# Side-chain requirements of a minibinder for a Pseudomonas tail fiber assembly protein

The target is a tail fiber assembly protein from Pseudomonas, possibly a single domain of it. Its site combines strands and loops near the N-terminus, helices in the middle of the chain, and a C-terminal loop. The binder has 65 residues and meets this site mainly through two helices. All structures and binding outcomes described here are computed, and none has been tested experimentally.

Target sequence: MFDPQMKYYRDEPWDGLAMIHAFKADGAQDEHIGKSLVPMTEAEVEDYYRRTLTLDPLGVAQAEILRLRGLADSAIAPLQDAVDLDDAREAEAARLKTWKRYRVALNRLPEQPGYPTEIDWPALPS

Starting binder sequence: PSREAMEVREQQVYAQIMFVRYAHLIAIAAGDDSPENYAKKKRLQARFYELRAELYAVRRWLAEN

This is the structural model for those sequences.
């Protein structure tokens, strides 16, 4: 929450792609405040806290993993059928391997040290 | 790259920007003056600007393709 021992600044433009910055209110850090930063009121700081802290990073990450897992499963199923029937073309077997590597990477995302707030997402296969 | 892959990437980068801001705000709110927390805040700031630059590049690509 807002700390009266700090003073707060924002980037321009103030939209969903801007970040809050905090400095000590006593002036000790004033030479380090970027010239393009705009001071924030207490009300603006409290609104930023409220909007930012209502995020559920774990829930959002889990939902996206489920969605991408579904894409992978849908891509894998017909390719796997072709392999199982000994009817896969070389390109189909290669694509199956690529999608399976992707699915493994998705399943291992919770093991990343930054999970769920800093995730190195595997690239969606083309 | 496919348009679908770039649309997925846009969504992922946007979400990561929001999460990096979340983690950065937690580090600010902790009120911890330790060198470790200072370094964490600086790393998160740098990461934010990297992601924002990537998001702009992805959006530019999508607008052109």
């Amino acid at each position: 929450m807002f700390d009266p021992q700090m003073k707060y600044y924002r980037d321009e433009p103030w939209d969903g792609l801007a970040m809050i910055h905090a400095f000590k209110a006593d002036g000790a850090q004033d030479e380090h405040i970027g010239k393009s930063l705009v001071p924030m009121t207490e009300a603006e700081v409290e609104d930023y806290y409220r909007r930012t802290l209502t995020l559920d990073p774990l829930g959002v990450a889990q939902a996206e993993i489920l969605r991408l897992r579904g894409l992978a499963d849908s891509a894998i199923a017909p390719l796997q059928d072709a392999v199982d029937l000994d009817d896969a073309r070389e390109a189909e077997a290669a694509r199956l391997k690529t999608w399976k590597r992707y699915r493994v990477a998705l399943n291992r995302l919770p093991e990343q040290p930054g999970y769920p707030t800093e995730i190195d997402w595997p690239a969606l296969p083309s | 790259p496919s348009r679908e892959a770039m649309e997925v990437r846009e969504q992922q980068v946007y979400a990561q920007i929001m999460f990096v801001r979340y983690a950065h705000l937690i580090a600010i709110a902790a009120g911890d003056d330790s060198p470790e927390n200072y370094a964490k805040k600086k790393r998160l700031q740098a990461r934010f600007y990297e992601l924002r630059a990537e998001l702009y590049a992805v959006r530019r690509w999508l607008a052109e393709n």

Each variant is built on the running best, initially the starting binder, and compared with it. Mutations always refer to binder residues.

## The Glu64–Arg67 pair and Leu17 of the target

After Gln11→Arg, in the first helix, the predicted interface is more stable. The glutamine hydrogen-bonds to target Arg67, whereas the arginine packs against both Arg67 and Glu64 and forms a salt bridge with the latter. That bridge plausibly outweighs the cost of placing a positive charge near Arg67. The mutation is carried forward.

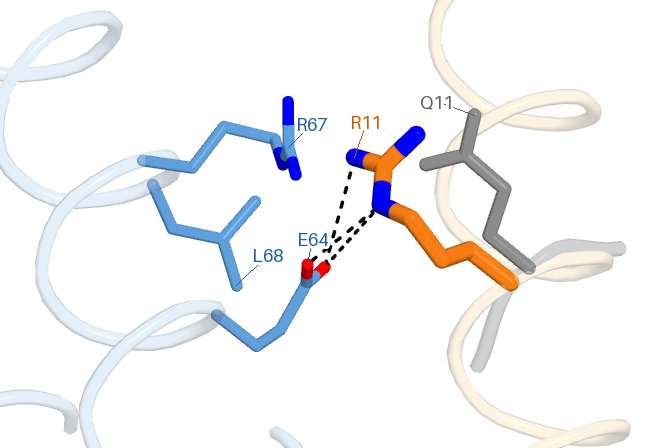
Gln11→Arg beside target Glu64, Arg67 and Leu68, with the old side chain gray, the new one orange and target residues blue. Only one of the repeated predictions is pictured each time, with dashes for its possible hydrogen bonds; the text counts only contacts that most of the models share.

The computed effect of Tyr14→Glu is to reduce binding. The tyrosine, also in the first helix, rests on target Leu17, but the glutamate finds no lasting partner. A carboxylate favors water and is probably a poor cover for a leucine, so the tyrosine stays.

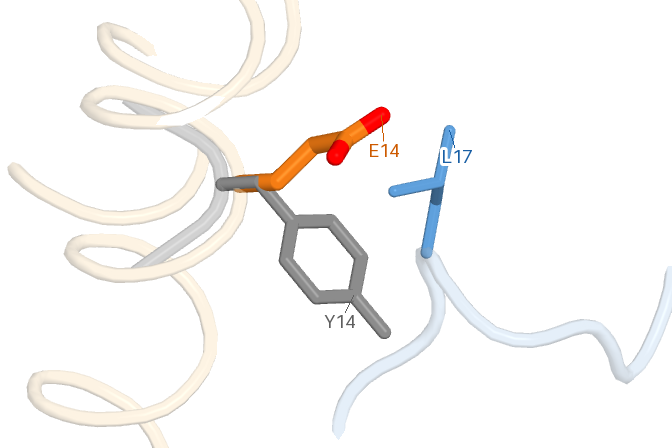
Tyr14→Glu beside target Leu17.

With Arg11→Asp, modelled binding comes out weaker than for the running best. Aspartate forms a salt bridge with target Arg67 but gives up the bridge to Glu64 and the packing against both residues. One ion pair is evidently not as good as another: the short side chain covers little surface and may also be repelled by Glu64. Arg11 is kept.

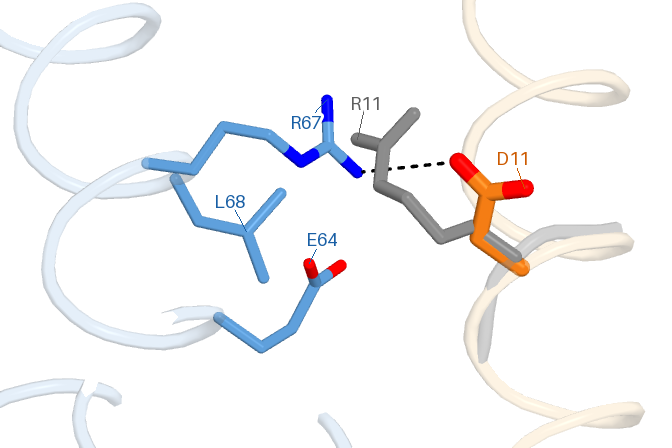
Arg11→Asp beside target Glu64, Arg67 and Leu68.

Tyr14→Leu + Arg52→Leu is predicted to be affinity-neutral. Leu14 only grazes target Leu17. In the second helix, Leu52 preserves the arginine's packing on Leu17 but loses its hydrogen bond to that residue's backbone and its salt bridge to target Asp11. These polar contacts may be worth little, or the two mutations may offset each other. Neither is adopted.

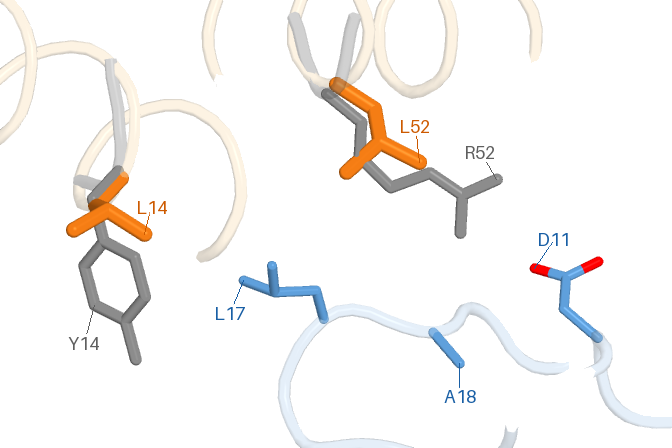
Tyr14→Leu + Arg52→Leu beside target Asp11, Leu17 and Ala18.

## The target helix from Tyr48 to Leu53

The Leu25→Met variant, modelled with the target, appears to be a weaker binder. Leu25, in the first helix, lies against target Tyr48, Tyr49, Thr52 and Leu53. Methionine keeps the other contacts but not Leu53, which also loses touch with binder Ile26. A branched leucine seems to fill this patch better than a flexible, linear chain, and it is retained.

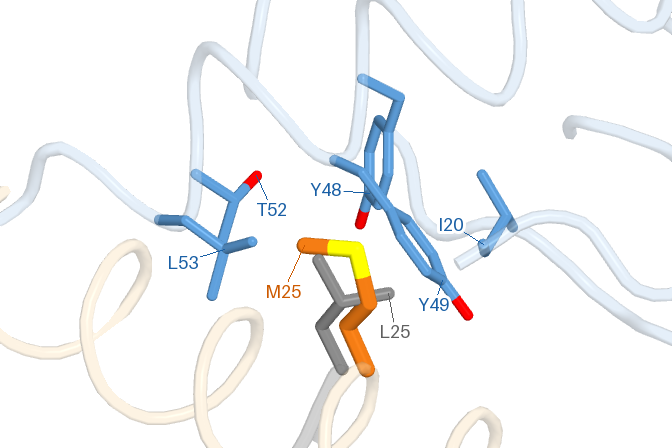
Leu25→Met among target Ile20, Tyr48, Tyr49, Thr52 and Leu53.

The binder with Tyr22→Asn is predicted to fall far short of the running best. One helical turn from binder Leu25, the tyrosine covers target Thr52, Leu53 and Leu55, which asparagine scarcely reaches. Farther away, binder Arg11 loses its salt bridge to target Glu64. A short polar side chain probably leaves this largely nonpolar surface uncovered and loosens the seating of the helix. The variant is discarded.

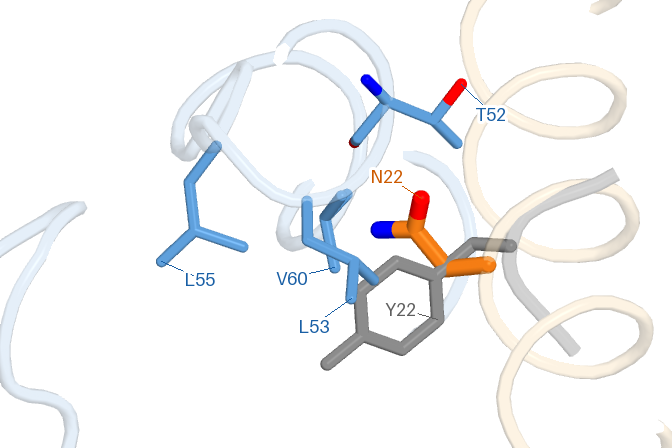
Tyr22→Asn beside target Thr52, Leu53, Leu55 and Val60.

## The target's leucine cluster and N-terminal strands

The interface after Val8→Met + Tyr49→Leu is computed to be less stable. Early in the first helix, Met8 extends the valine's contact with target Leu68 to Leu71 and Leu124. In the second helix, Leu49 loses the tyrosine's packing and hydrogen bonds with target Asp11 and His21. The Arg11 bridge to target Glu64 also disappears. Losing the tyrosine is a plausible cause, but neither mutation is tested alone, and both are dropped.

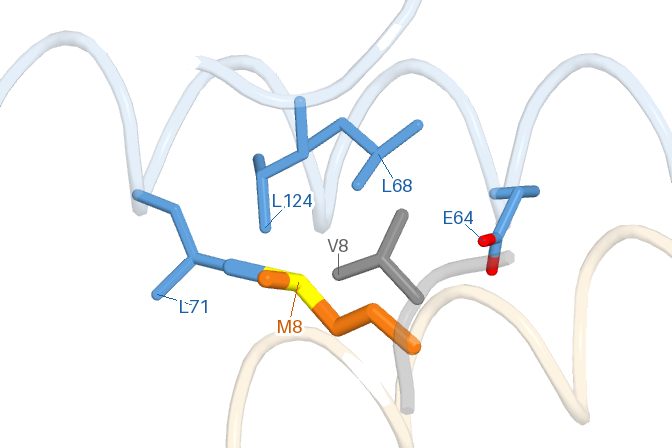
The Val8→Met mutation of this variant among target Glu64, Leu68, Leu71 and Leu124.

Phe48→Arg sharply reduces predicted binding, to the point that the binder cannot be placed reliably on the target. The phenylalanine, in the second helix, lies across target Leu17, Ala18 and Met19. The arginine's contacts cannot be read, but putting a charge on this hydrophobic stretch probably removes an anchor. Phe48 stays.

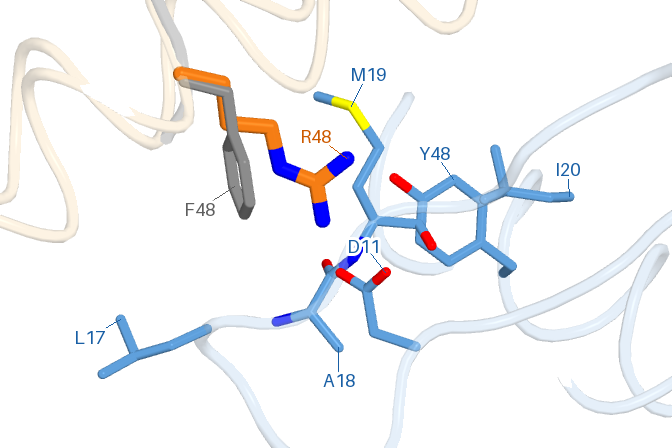
Phe48→Arg laid onto the earlier design's pose, beside target Asp11, Leu17, Ala18, Met19, Ile20 and Tyr48.

With Ile26→Phe + Gln45→Val, computed binding is weaker than for the running best. Phe26, in the first helix, packs on target Leu53 just as the isoleucine does. In the second helix, Gln45 lies against target Met19 and His21 and hydrogen-bonds to the histidine, while valine hardly meets either. Lost reach at position 45 could explain the result, although the phenylalanine may share responsibility. The pair is set aside.

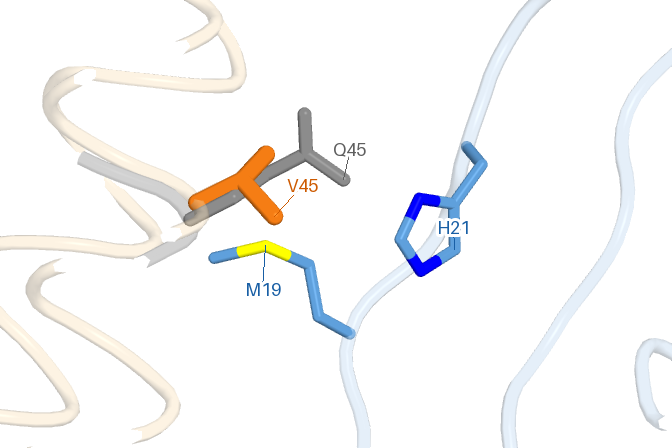
The Gln45→Val mutation of this variant beside target Met19 and His21.

## The target surface around Pro57

Phe19→Leu is predicted to be affinity-enhancing. The phenylalanine, midway along the first helix, touches target Leu55, Pro57, Val60 and Thr117, and leucine keeps all but Leu55. Binder Tyr22 now reaches Pro57, and binder Val8 moves from target Leu68 to Leu71 and Leu124. The smaller side chain may let the helix settle more comfortably, though the contacts alone do not establish this. Leu19 joins Arg11 in the running best.

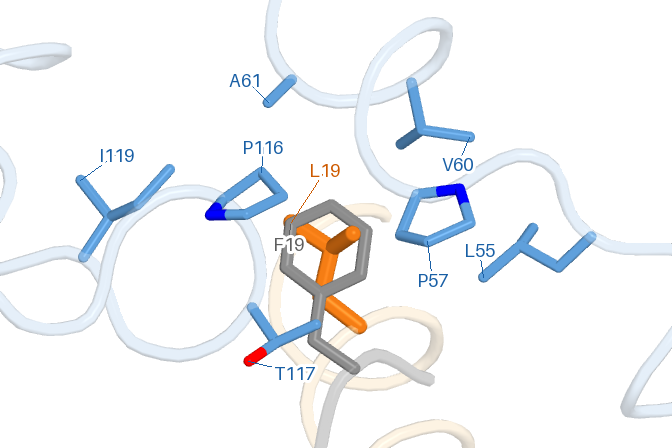
Phe19→Leu among target Leu55, Pro57, Val60, Ala61, Pro116, Thr117 and Ile119.

## The target segment from Gly16 to His21 and its neighbors

In the modelled complex, the Arg21→Glu variant seems to bind more weakly. Arg21, in the first helix, hydrogen-bonds to the backbone of target Gly16 and Ala18 and packs on target Tyr48. Glutamate packs on Tyr48 and hydrogen-bonds to it, but loses the backbone bonds. A carboxylate cannot donate to backbone carbonyls and may be repelled by them. The mutation is not kept.

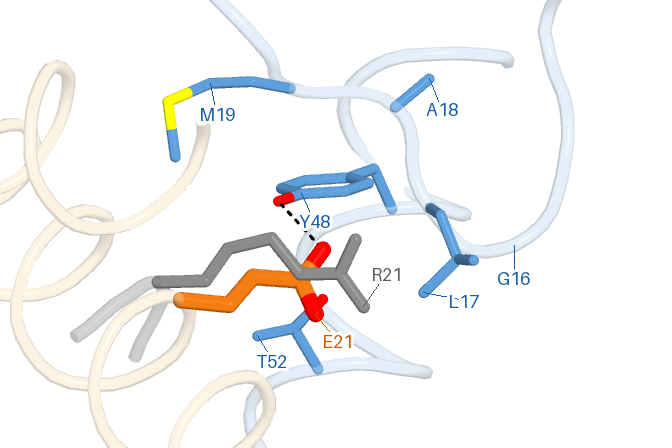
Arg21→Glu beside target Gly16, Leu17, Ala18, Met19, Tyr48 and Thr52.

The binder with Arg21→Asn is expected to match the running best. Asparagine also gives up the backbone hydrogen bonds and only brushes the surrounding target residues. This suggests that glutamate's drawback is its charge, more than the loss of the arginine's bonds. The running best is unchanged.

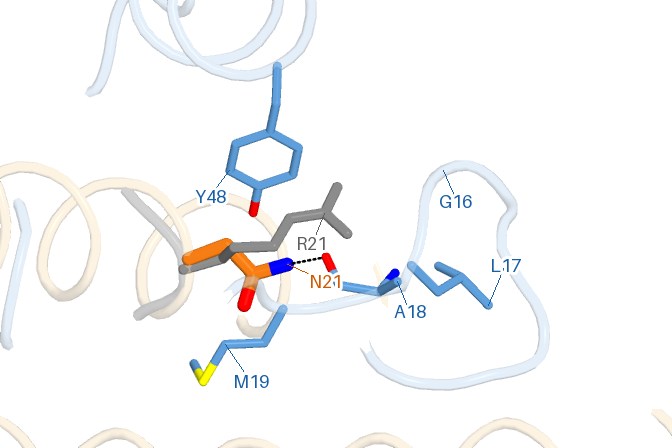
Arg21→Asn beside target Gly16, Leu17, Ala18, Met19 and Tyr48.

After Gln45→Glu, the predicted interface is about as stable as before. Glutamate has nearly the shape of glutamine and reproduces both the packing on target Met19 and His21 and the hydrogen bond to His21. Length and hydrogen bonding appear to matter more here than charge. Gln45 remains.

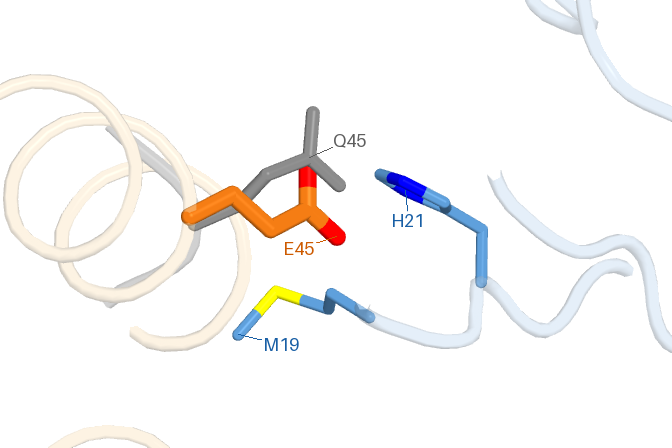
Gln45→Glu beside target Met19 and His21.

The modelled effect of Arg21→Asn + Tyr22→Arg is to boost binding. Asn21 now hydrogen-bonds to the backbone of target Leu17 and Ala18 and packs on Met19. Arg22 keeps the tyrosine's contacts with target Leu55 and Pro57, exchanges Leu53 for Thr52, and adds a hydrogen bond to the Leu55 backbone. Unlike asparagine at position 22, arginine is long enough to cover this surface and offer a donor beyond it. Since Asn21 alone is neutral, the gain probably comes from Arg22 or from the pairing. Both are carried forward.

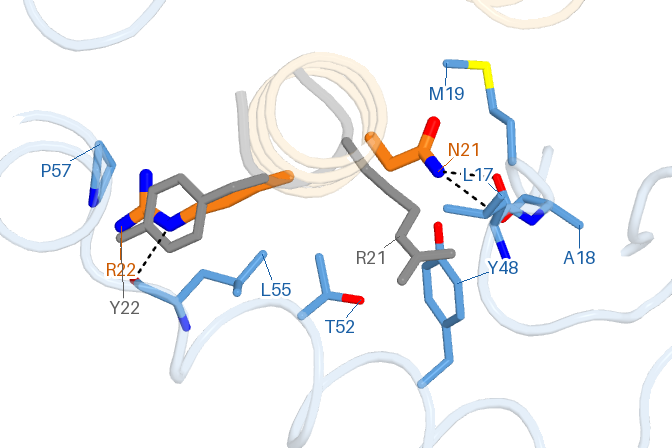
Arg21→Asn + Tyr22→Arg beside target Leu17, Ala18, Met19, Tyr48, Thr52, Leu55 and Pro57.

With Leu19→Met + His24→Phe, predicted binding is far weaker than for the running best. At binder position 19, methionine holds target Pro57 but loses Thr117. Further along the first helix, Phe24 still packs on target Met19 but cannot make the histidine's hydrogen bond to the backbone of target Ile20. The binder shifts, and its N-terminal end loses contact with target Leu68 and Leu124. Either mutation could be responsible, and neither is kept.

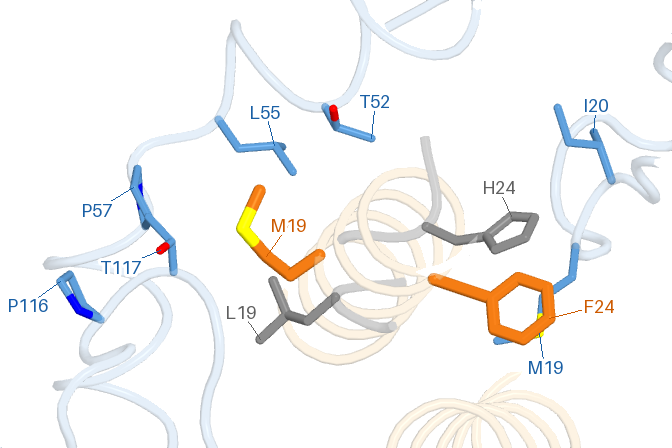
Leu19→Met + His24→Phe beside target Met19, Ile20, Thr52, Leu55, Pro57, Pro116 and Thr117.

Tyr14→Val is computed to be affinity-enhancing. Valine maintains the packing on target Leu17, and binder Met18 now touches that leucine too. A compact nonpolar side chain may leave room for the methionine while still covering Leu17, which glutamate fails to do and leucine does only marginally. Val14 enters the running best.

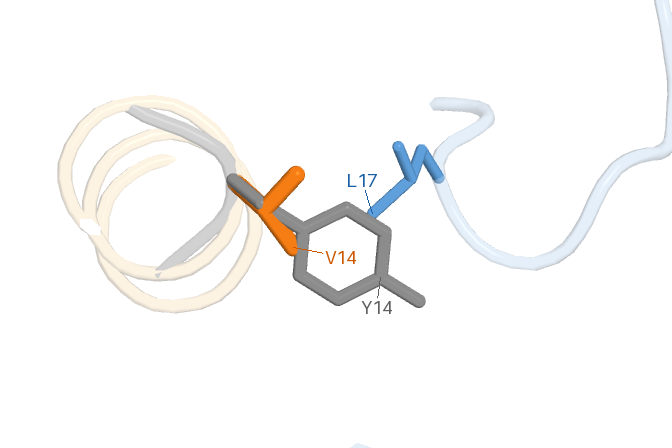
Tyr14→Val beside target Leu17.

Modelled with the target, the Val20→Ala variant seems no different as a binder. Both side chains, in the first helix, make only glancing contact with target Met19, so trimming the valine presumably removes little from the interface. Val20 is retained.

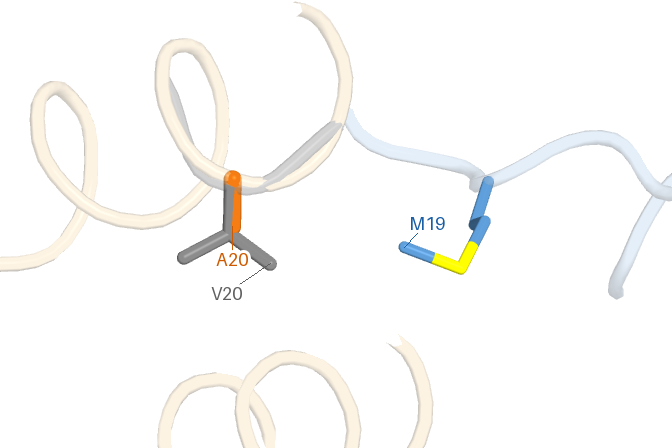
Val20→Ala beside target Met19.

## What the target favors in a binder

The best design overall carries Gln11→Arg + Tyr14→Val + Phe19→Leu + Arg21→Asn + Tyr22→Arg. It is predicted to bind far better than the starting binder, and its interface is modelled with confidence.

Final binder sequence: PSREAMEVRERQVVAQIMLVNRAHLIAIAAGDDSPENYAKKKRLQARFYELRAELYAVRRWLAEN

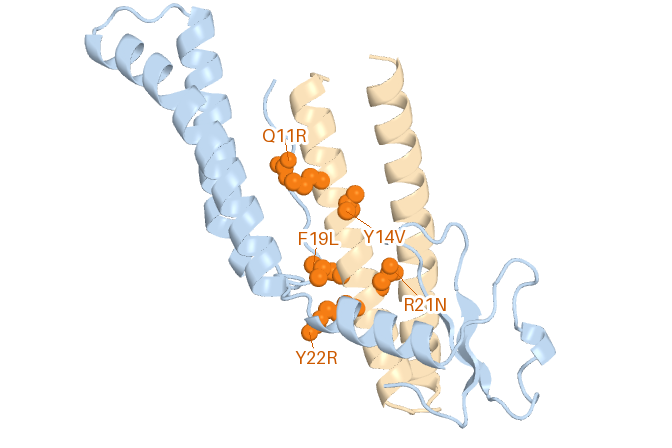
The whole final complex, with the target pale blue, the binder pale orange and the side chains that differ from the start as orange spheres.

The predictions favor a hydrophobic core with closely fitted side chains. Binder Phe48 covers target Ala18 and Met19, and Leu25 lies on the target helix from Tyr48 to Leu53. Leucine at position 19, against target Pro57 and Thr117, and valine at position 14, against target Leu17, each do better than the aromatic residue they replace.

Around this core, the predictions favor side chains that both pack and make polar bonds. Binder position 11 prefers arginine, paired with target Glu64. Position 22 needs length to cover target Leu55, with arginine doing best when accompanied by Asn21. Position 21 accepts arginine or asparagine, position 45 accepts glutamine or glutamate, and position 20 takes valine or alanine equally well. Binder His24 and Tyr49 seem worth preserving for their hydrogen bonds, though each is changed only alongside another mutation.

The predictions disfavor acidic residues at binder positions 11, 14 and 21 and methionine at 25. The most damaging single changes are a short polar side chain at position 22 and a charged arginine in place of Phe48.